# Mutating a minibinder against Singapore grouper iridovirus deoxynucleoside kinase

Target kinase: MALPFLISVSGNIGAGKSSLLAALAKRGYYVQPEDFTKWGPLFNLALAEPKRYKFSSQLKILMVQMDLQREHRNGTRPLVILERASDCVLGFGKVAYDMGLMHVEEYRMLEDIHAKLDAKVDLKILLDTPPDVCRVRIGNRDREFEQAISNEYLTALHAQFIDAADVKLSGLPPKEEVVENFIKLLAQYNL

Starting binder: DDDYYDQYDSPDLDQAIDILLDKLFGPLMKGLSKKERKKLRKRRNSKRVRRKAKRTVIFWFGG

Predicted structure:
């Protein structure tokens, strides 16, 4: 068989990822959003008490994402564009550990579970927008949100996304050009 | 990209948005007059701020 080909698209908030994915969906590509309905209620608890619940919420999200990847691996769609890969979920876990929201043994458990249960993505594409540009695109209105998404957080996540990616696509051009460059990138992989 | 996040809608997400907004805006209410607090609460509850909170919540813990 030609097995289903699984692509993921990673990127920071403000990188242009949601715009890219929406545009690809309008062009007829199958875009699989995160299976958000399975995140709660641990996600809500982790927002309220991060030190207490970040590990369990991250583990839940990791397992949901790996199950979603496995579902598509075993499915019949020839090309699936995933909003992100399980490797990115590990990256969020690593940043949480570095921030003191997770014990080292909890993070090692995330790594071990991922290594054992992952259904790999075939091509991991980073929408590569520098963190300082992401901050500008998020905007400086409602600066209260800088407490939730700091410049340091954007930088730390960007490093994790780079580490996980197979290939980078610049997020600096206008939206329409990013879409065309994405499609050209797929053609380079005969997709 | 308001259209893309429309597919993310659930009571759990609504609660998460409120938790985040309470964490970000709650401390700022202390020490404000009644008039100032009303103005800040109106901004906190605005469609624009709630959309930003939704995107932040989705990104911060999962993506």
């Amino acid at each position: 068989m030609a097995l289903p080909f699984l692509i993921s698209v990673s990127g920071n908030i403000g990188a242009g990822k949601s715009s890219l994915l929406a545009a690809l969906a309008k062009r007829g590509y199958y875009v699989q959003p995160e299976d958000f309905t399975k995140w709660g209620p641990l996600f809500n608890l982790a927002l309220a008490e991060p030190k207490r619940y970040k590990f369990s919420s991250q583990l839940k999200i990791l397992m949901v994402q790996m199950d979603l990847q496995r579902e598509h691996r075993n499915g019949t769609r020839p090309l699936v564009i995933l909003e992100r890969a399980s490797d990115c979920v590990l990256g969020f876990g690593k940043v949480a550990y570095d921030m003191g929201l997770m014990h080292v043994e909890e993070y090692r458990m995330l790594e071990d579970i991922h290594a054992k249960l992952d259904a790999k993505v075939d091509l991991k594409i980073l929408l590569d927008t520098p963190p300082d540009v992401c901050r500008v695109r998020i905007g400086n209105r409602d600066r209260e949100f800088e407490q939730a998404i700091s410049n340091e957080y954007l930088t730390a996540l960007h490093a994790q996304f780079i580490d996980a990616a197979d290939v980078k696509l610049s997020g600096l051009p206008p939206k329409e050009e990013v879409v065309e460059n994405f499609i050209k990138l797929l053609a380079q992989y005969n997709l | 990209d308001d259209d893309y996040y429309d597919q993310y809608d659930s009571p759990d997400l609504d609660q998460a948005i409120d938790i985040l907004l309470d964490k970000l805006f709650g401390p700022l209410m202390k020490g404000l007059s009644k008039k100032e607090r009303k103005k800040l609460r109106k901004r906190r509850n605005s469609k624009r701020v709630r959309r930003k909170a939704k995107r932040t919540v989705i990104f911060w813990f999962g993506g």

All structures and outcomes described here were computed, not measured experimentally.

## Round 1

Mutating Leu24 to Phe and Phe25 to Trp, in the binder's first helix, reduced predicted target engagement, so the starting design remained the current lead. Leu24 had rested against target Glu144, Phe145 and Gln147. Phe24 traded the last two for Ala148, while Trp25 touched only Glu144, as before. The larger rings apparently fitted this surface less well.

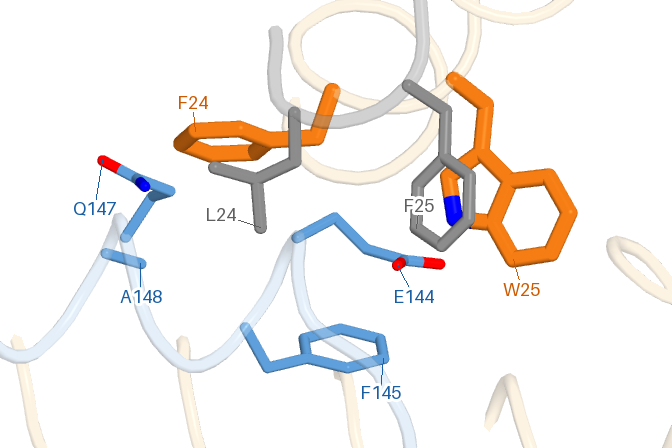
Leu24 to Phe and Phe25 to Trp near target Glu144, Phe145 and Ala148, with old side chains gray, new ones orange and target residues blue. Dashes in these pictures mark polar contacts in a single prediction; the text goes by what most predictions agree on, which may be fewer bonds.

## Round 2

For predicted binding, Lys23 to Pro in helix 1 with Lys52 to Gln in helix 3 was detrimental. The lysines had hydrogen-bonded to the target backbone at Ala48 and Arg141, respectively, and both bonds disappeared. Proline, which lacks an amide hydrogen, may also have strained the helix.

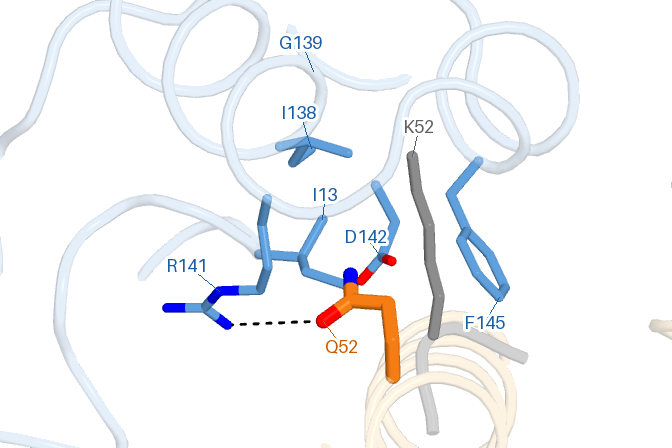
Lys52 to Gln near target Arg141, Asp142 and Phe145.

## Round 3

Introduced into the current lead, Asp1 to Glu and Leu24 to Arg loosened modelled binding. Position 1 barely reached the target. Arg24 gained a hydrogen bond to target Gln147 but left Phe145, suggesting that a polar bond was poor compensation for hydrophobic packing.

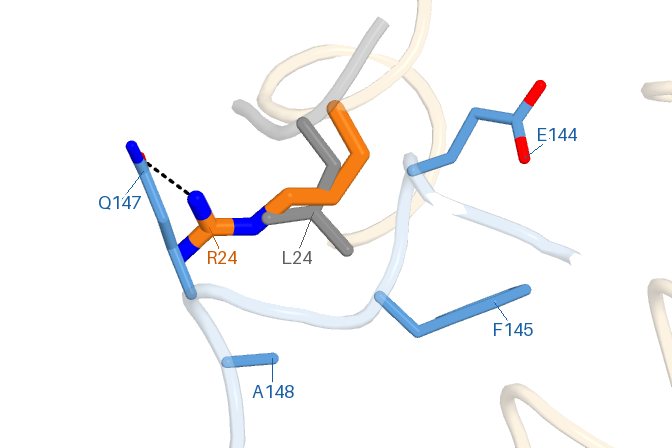
Leu24 to Arg near target Glu144, Phe145 and Gln147.

## Round 4

Thr56 to Val with Trp60 to Leu, both in helix 3, was predicted to bind better and became the current lead. Val56 kept threonine's contacts with target Phe145 and Ile149, replacing a hydroxyl with a methyl that probably suited these nonpolar neighbors. Leu60 gave up target Leu47 and a hydrogen bond to the Ala148 backbone, but retained Ile149 and Tyr153 and added Phe43. Either mutation could have supplied the gain.

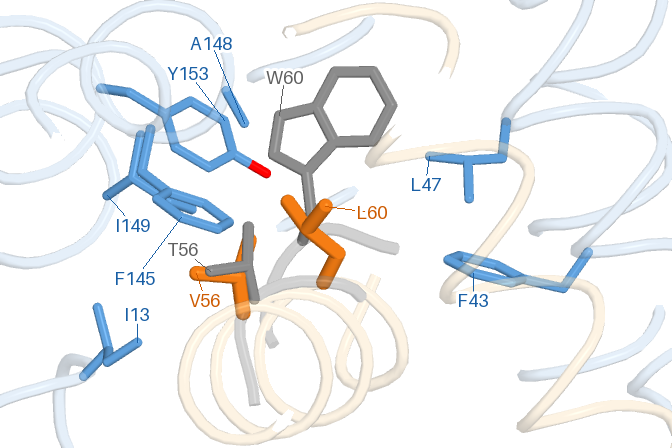
Thr56 to Val and Trp60 to Leu near target Phe43, Phe145, Ile149 and Tyr153.

## Round 5

Given Leu24 to Asp and Phe25 to Asn, expected binding was greatly diminished. Neither short polar side chain held any stable contact with the target. Their nonpolar predecessors had both covered target Glu144, which could also have repelled the new aspartate.

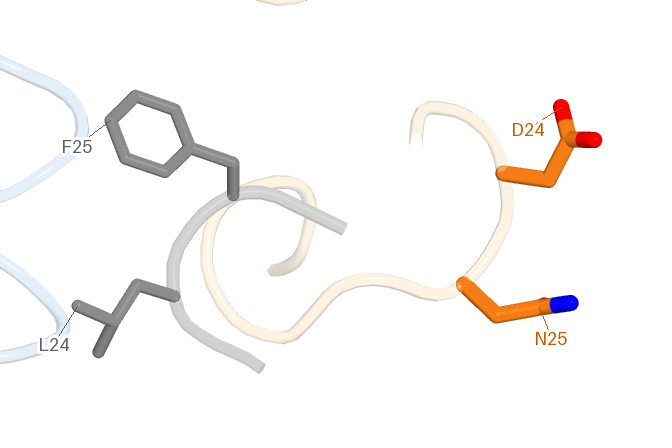
Leu24 to Asp and Phe25 to Asn, with the old binder superimposed on the new pose.

## Round 6

The predicted effect of Tyr4 to Glu, in the N-terminal loop, and Leu20 to Thr, in helix 1, was a large loss of engagement. Tyr4 had lain against target Ser18, Leu21 and Ala22 and hydrogen-bonded to Glu83, while Leu20 had touched Phe145. Both replacements lost contact, so two separate anchors probably weakened together.

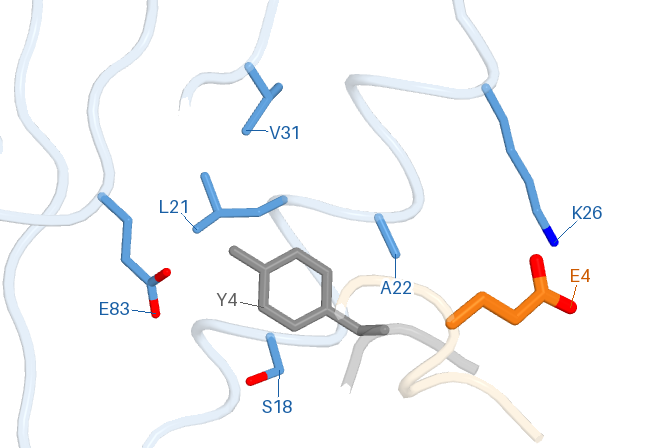
Tyr4 to Glu near target Ser18, Leu21, Ala22 and Glu83.

## Round 7

Lys23 to Pro, now paired with Gly63 to Ala at the C-terminus, was computed to be detrimental. Pro23 again forfeited the bond to target Ala48. The backbone of Gly63 had hydrogen-bonded to target Lys54, whereas Ala63 only grazed residues including Lys17, Glu34 and Arg84.

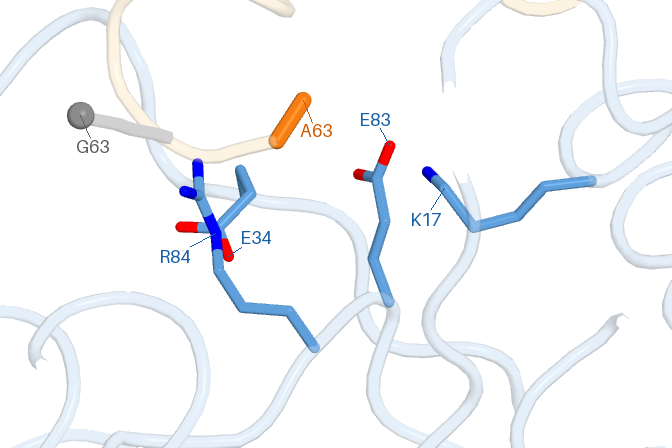
Gly63 to Ala near target Lys17, Glu34, Glu83 and Arg84, with the old binder superimposed on the new pose.

## Round 8

Tyr5 to Lys, in the N-terminal loop, and Leu24 to Gln together loosened predicted binding. Lys5 exchanged packing on target Ser18 for a salt bridge to Glu83, but sat near the like-charged Lys17, and binder Tyr8 lost its own bond to Glu83. Gln24 no longer touched target Gln147.

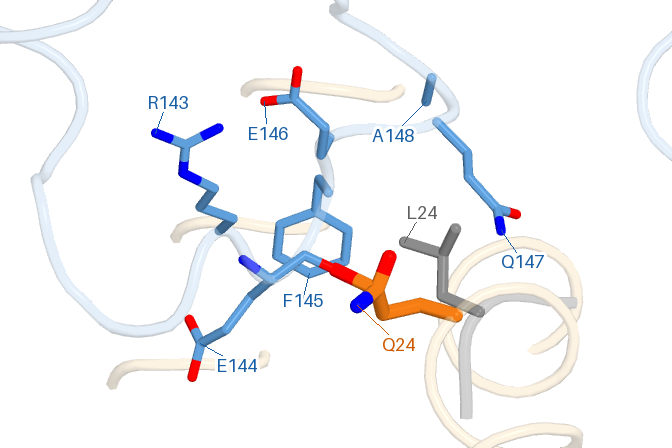
Leu24 to Gln near target Glu144, Phe145 and Gln147.

## Round 9

Asp12 to Glu in helix 1 with Phe61 to His in helix 3 outperformed the current lead in the prediction and replaced it. Asp12 had contacted target Gly40 and Asn44; the longer glutamate lay against Phe36 and Thr37. His61 retained phenylalanine's packing on target Phe36, Trp39 and Phe43 and added a hydrogen bond to Glu34. Both changes offered plausible explanations.

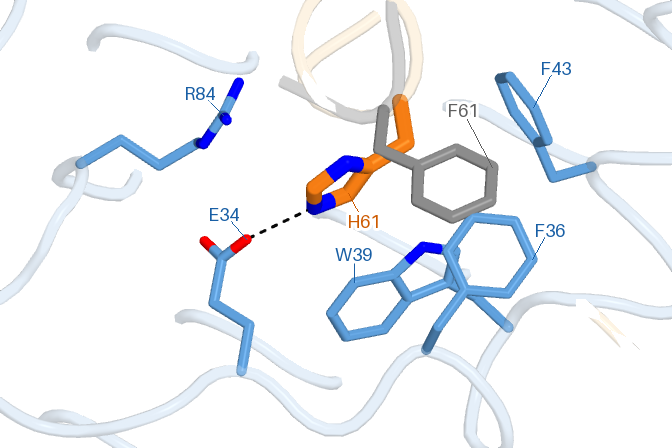
Phe61 to His near target Glu34, Phe36, Trp39 and Phe43.

## Round 10

With Ile19 to Thr in helix 1 and Arg43 to Ser in helix 2, expected binding diminished. Thr19 preserved the contacts with target Asn44, Leu47 and Ala48 and added a hydrogen bond to Asn44. Ser43 lost arginine's salt bridges to target Asp142 and Glu144, the likelier cost.

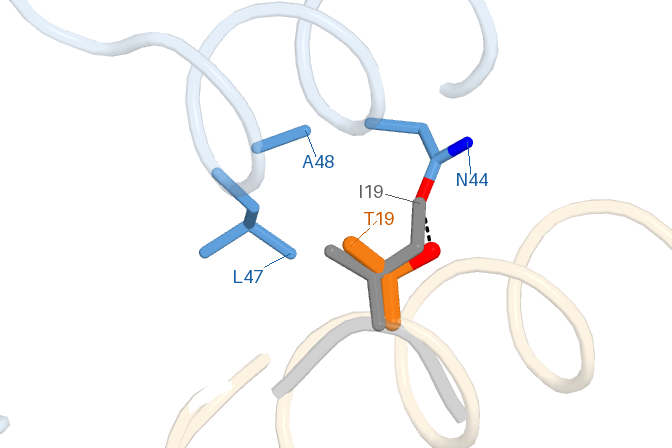
Ile19 to Thr near target Asn44, Leu47 and Ala48.

## Round 11

Leu24 to Ile with Phe25 to Leu reduced predicted engagement. Both side chains stayed nonpolar and still touched target Glu144, but the β-branched Ile24 missed Gln147. Shape, as well as hydrophobicity, seemed to matter here.

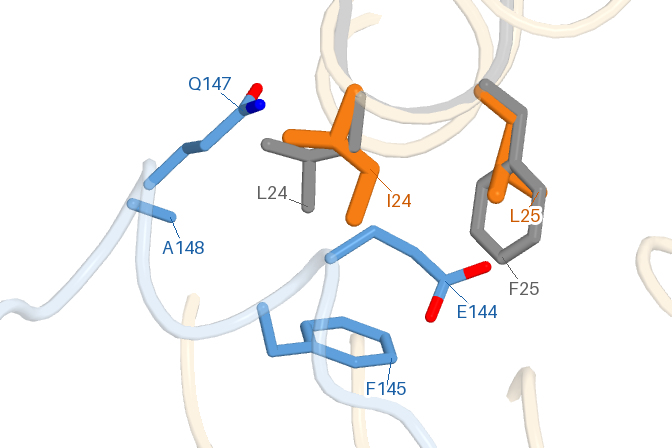
Leu24 to Ile and Phe25 to Leu near target Glu144, Phe145 and Gln147.

## Round 12

For modelled binding, Phe25 to Tyr with Leu28 to Ala in helix 1 was roughly neutral, and the current lead was retained. Tyr25 kept an aromatic ring against target Glu144, while Ala28 largely withdrew from it. The contact made by Leu28 therefore appeared dispensable.

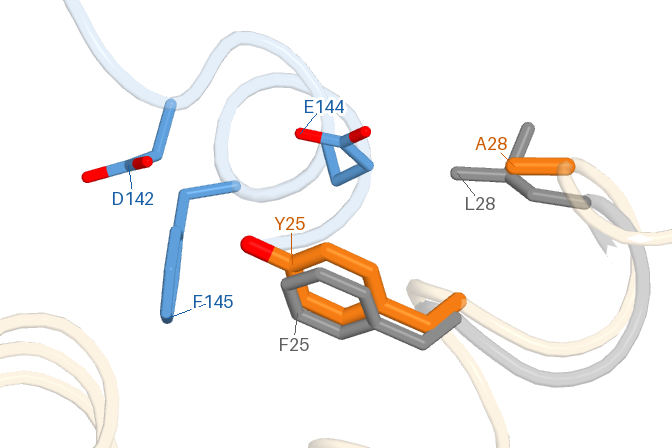
Phe25 to Tyr and Leu28 to Ala near target Asp142, Glu144 and Phe145.

## Round 13

Asp1 to Leu and His61 to Phe tightened predicted binding, giving a new current lead. Position 1 had no stable target contact before or after. The restored Phe61 lost the hydrogen bond to target Glu34 but packed against Glu34, Phe36 and Trp39, and its backbone bonded to Trp39. Histidine was thus not required, hinting that Glu12 had helped in round 9, although neither round isolated a mutation.

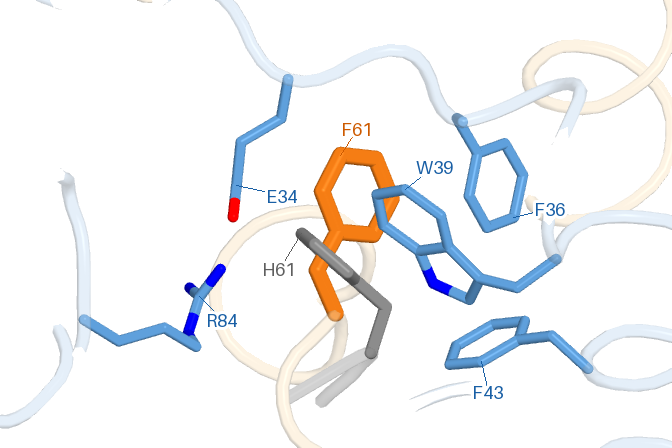
His61 to Phe near target Glu34, Phe36 and Trp39.

## Round 14

Phe25 to Pro with Arg48 to Lys, in helix 3, was predicted to bind worse. Pro25 touched target Gln147 instead of Glu144 and may have distorted helix 1. Lys48 lost arginine's packing on target Arg141 and its salt bridge to Asp142, and both salt bridges of binder Arg43 also vanished. Conserving the charge did not conserve this network.

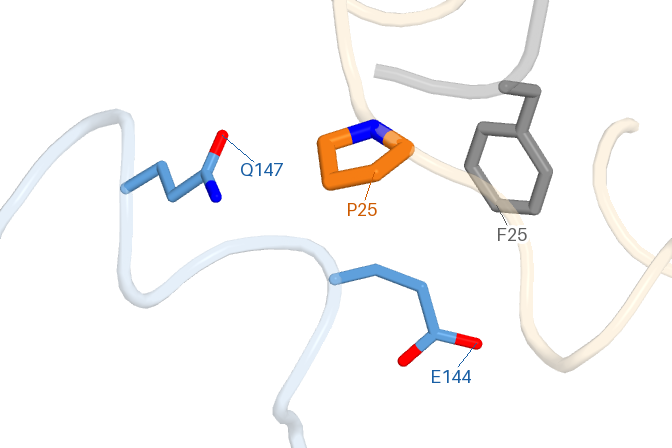
Phe25 to Pro near target Glu144 and Gln147, with the old binder superimposed on the new pose.

## Round 15

Given Leu60 to Trp and Gly63 to Ala, expected binding declined. Trp60 touched more of the target, adding Leu47, Ala148, Ile149 and a hydrogen bond to Tyr153. Ala63 exchanged the bond to target Lys54 for packing on Phe92, while binder Tyr8 lost its bond to Glu83. The added bulk may have shifted the binder, but the contacts did not settle the cause.

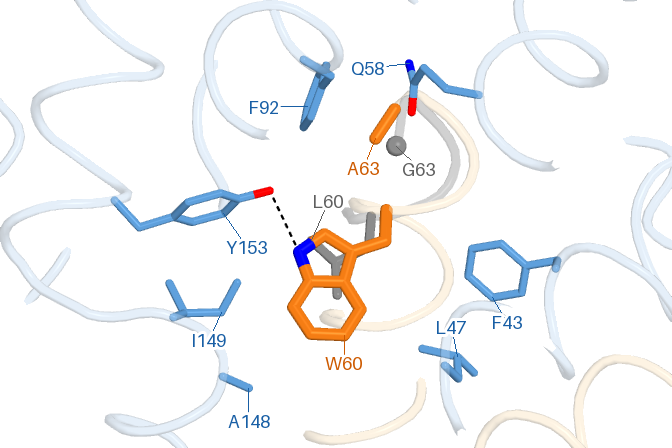
Leu60 to Trp and Gly63 to Ala near target Leu47, Phe92, Ile149 and Tyr153.

## The resulting design

The best design, from round 13, carried Asp1 to Leu, Asp12 to Glu, Thr56 to Val and Trp60 to Leu. It was predicted to bind far better than the starting design, with a confidently modelled interface.

Final binder: LDDYYDQYDSPELDQAIDILLDKLFGPLMKGLSKKERKKLRKRRNSKRVRRKAKRVVIFLFGG

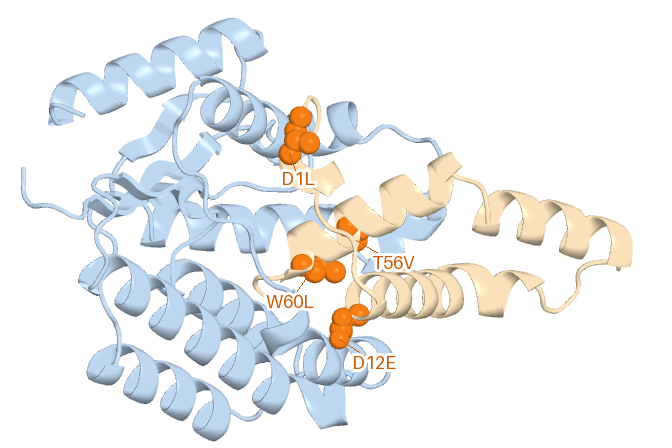
The final complex, with the target pale blue, the binder pale orange and side chains that differ from the start as orange spheres.

Because mutations came in pairs, preferences at single positions remained inferences. The predictions favored a nonpolar face on helix 3: Val56 against target Phe145 and Ile149, Leu60 against Phe43 and Tyr153, and Phe61 against Phe36 and Trp39. The unmutated Phe59 occupied a pocket including target Phe92, Leu157 and Phe161.

In helix 1, they favored Glu12 near target Phe36, Leu24 across Glu144, Phe145 and Gln147, and Phe or Tyr at position 25. They also favored keeping Tyr4, Tyr5 and Tyr8 around target Ser18 and Glu83, Arg43 and Arg48 beside acidic Asp142, Lys23 and Lys52 for bonds to the target backbone, and a terminal glycine.

The changes to avoid, by these predictions, were proline in helix 1, extra bulk at positions 60 and 63, and above all small or acidic polar replacements for the packing side chains at positions 4, 20, 24 and 25.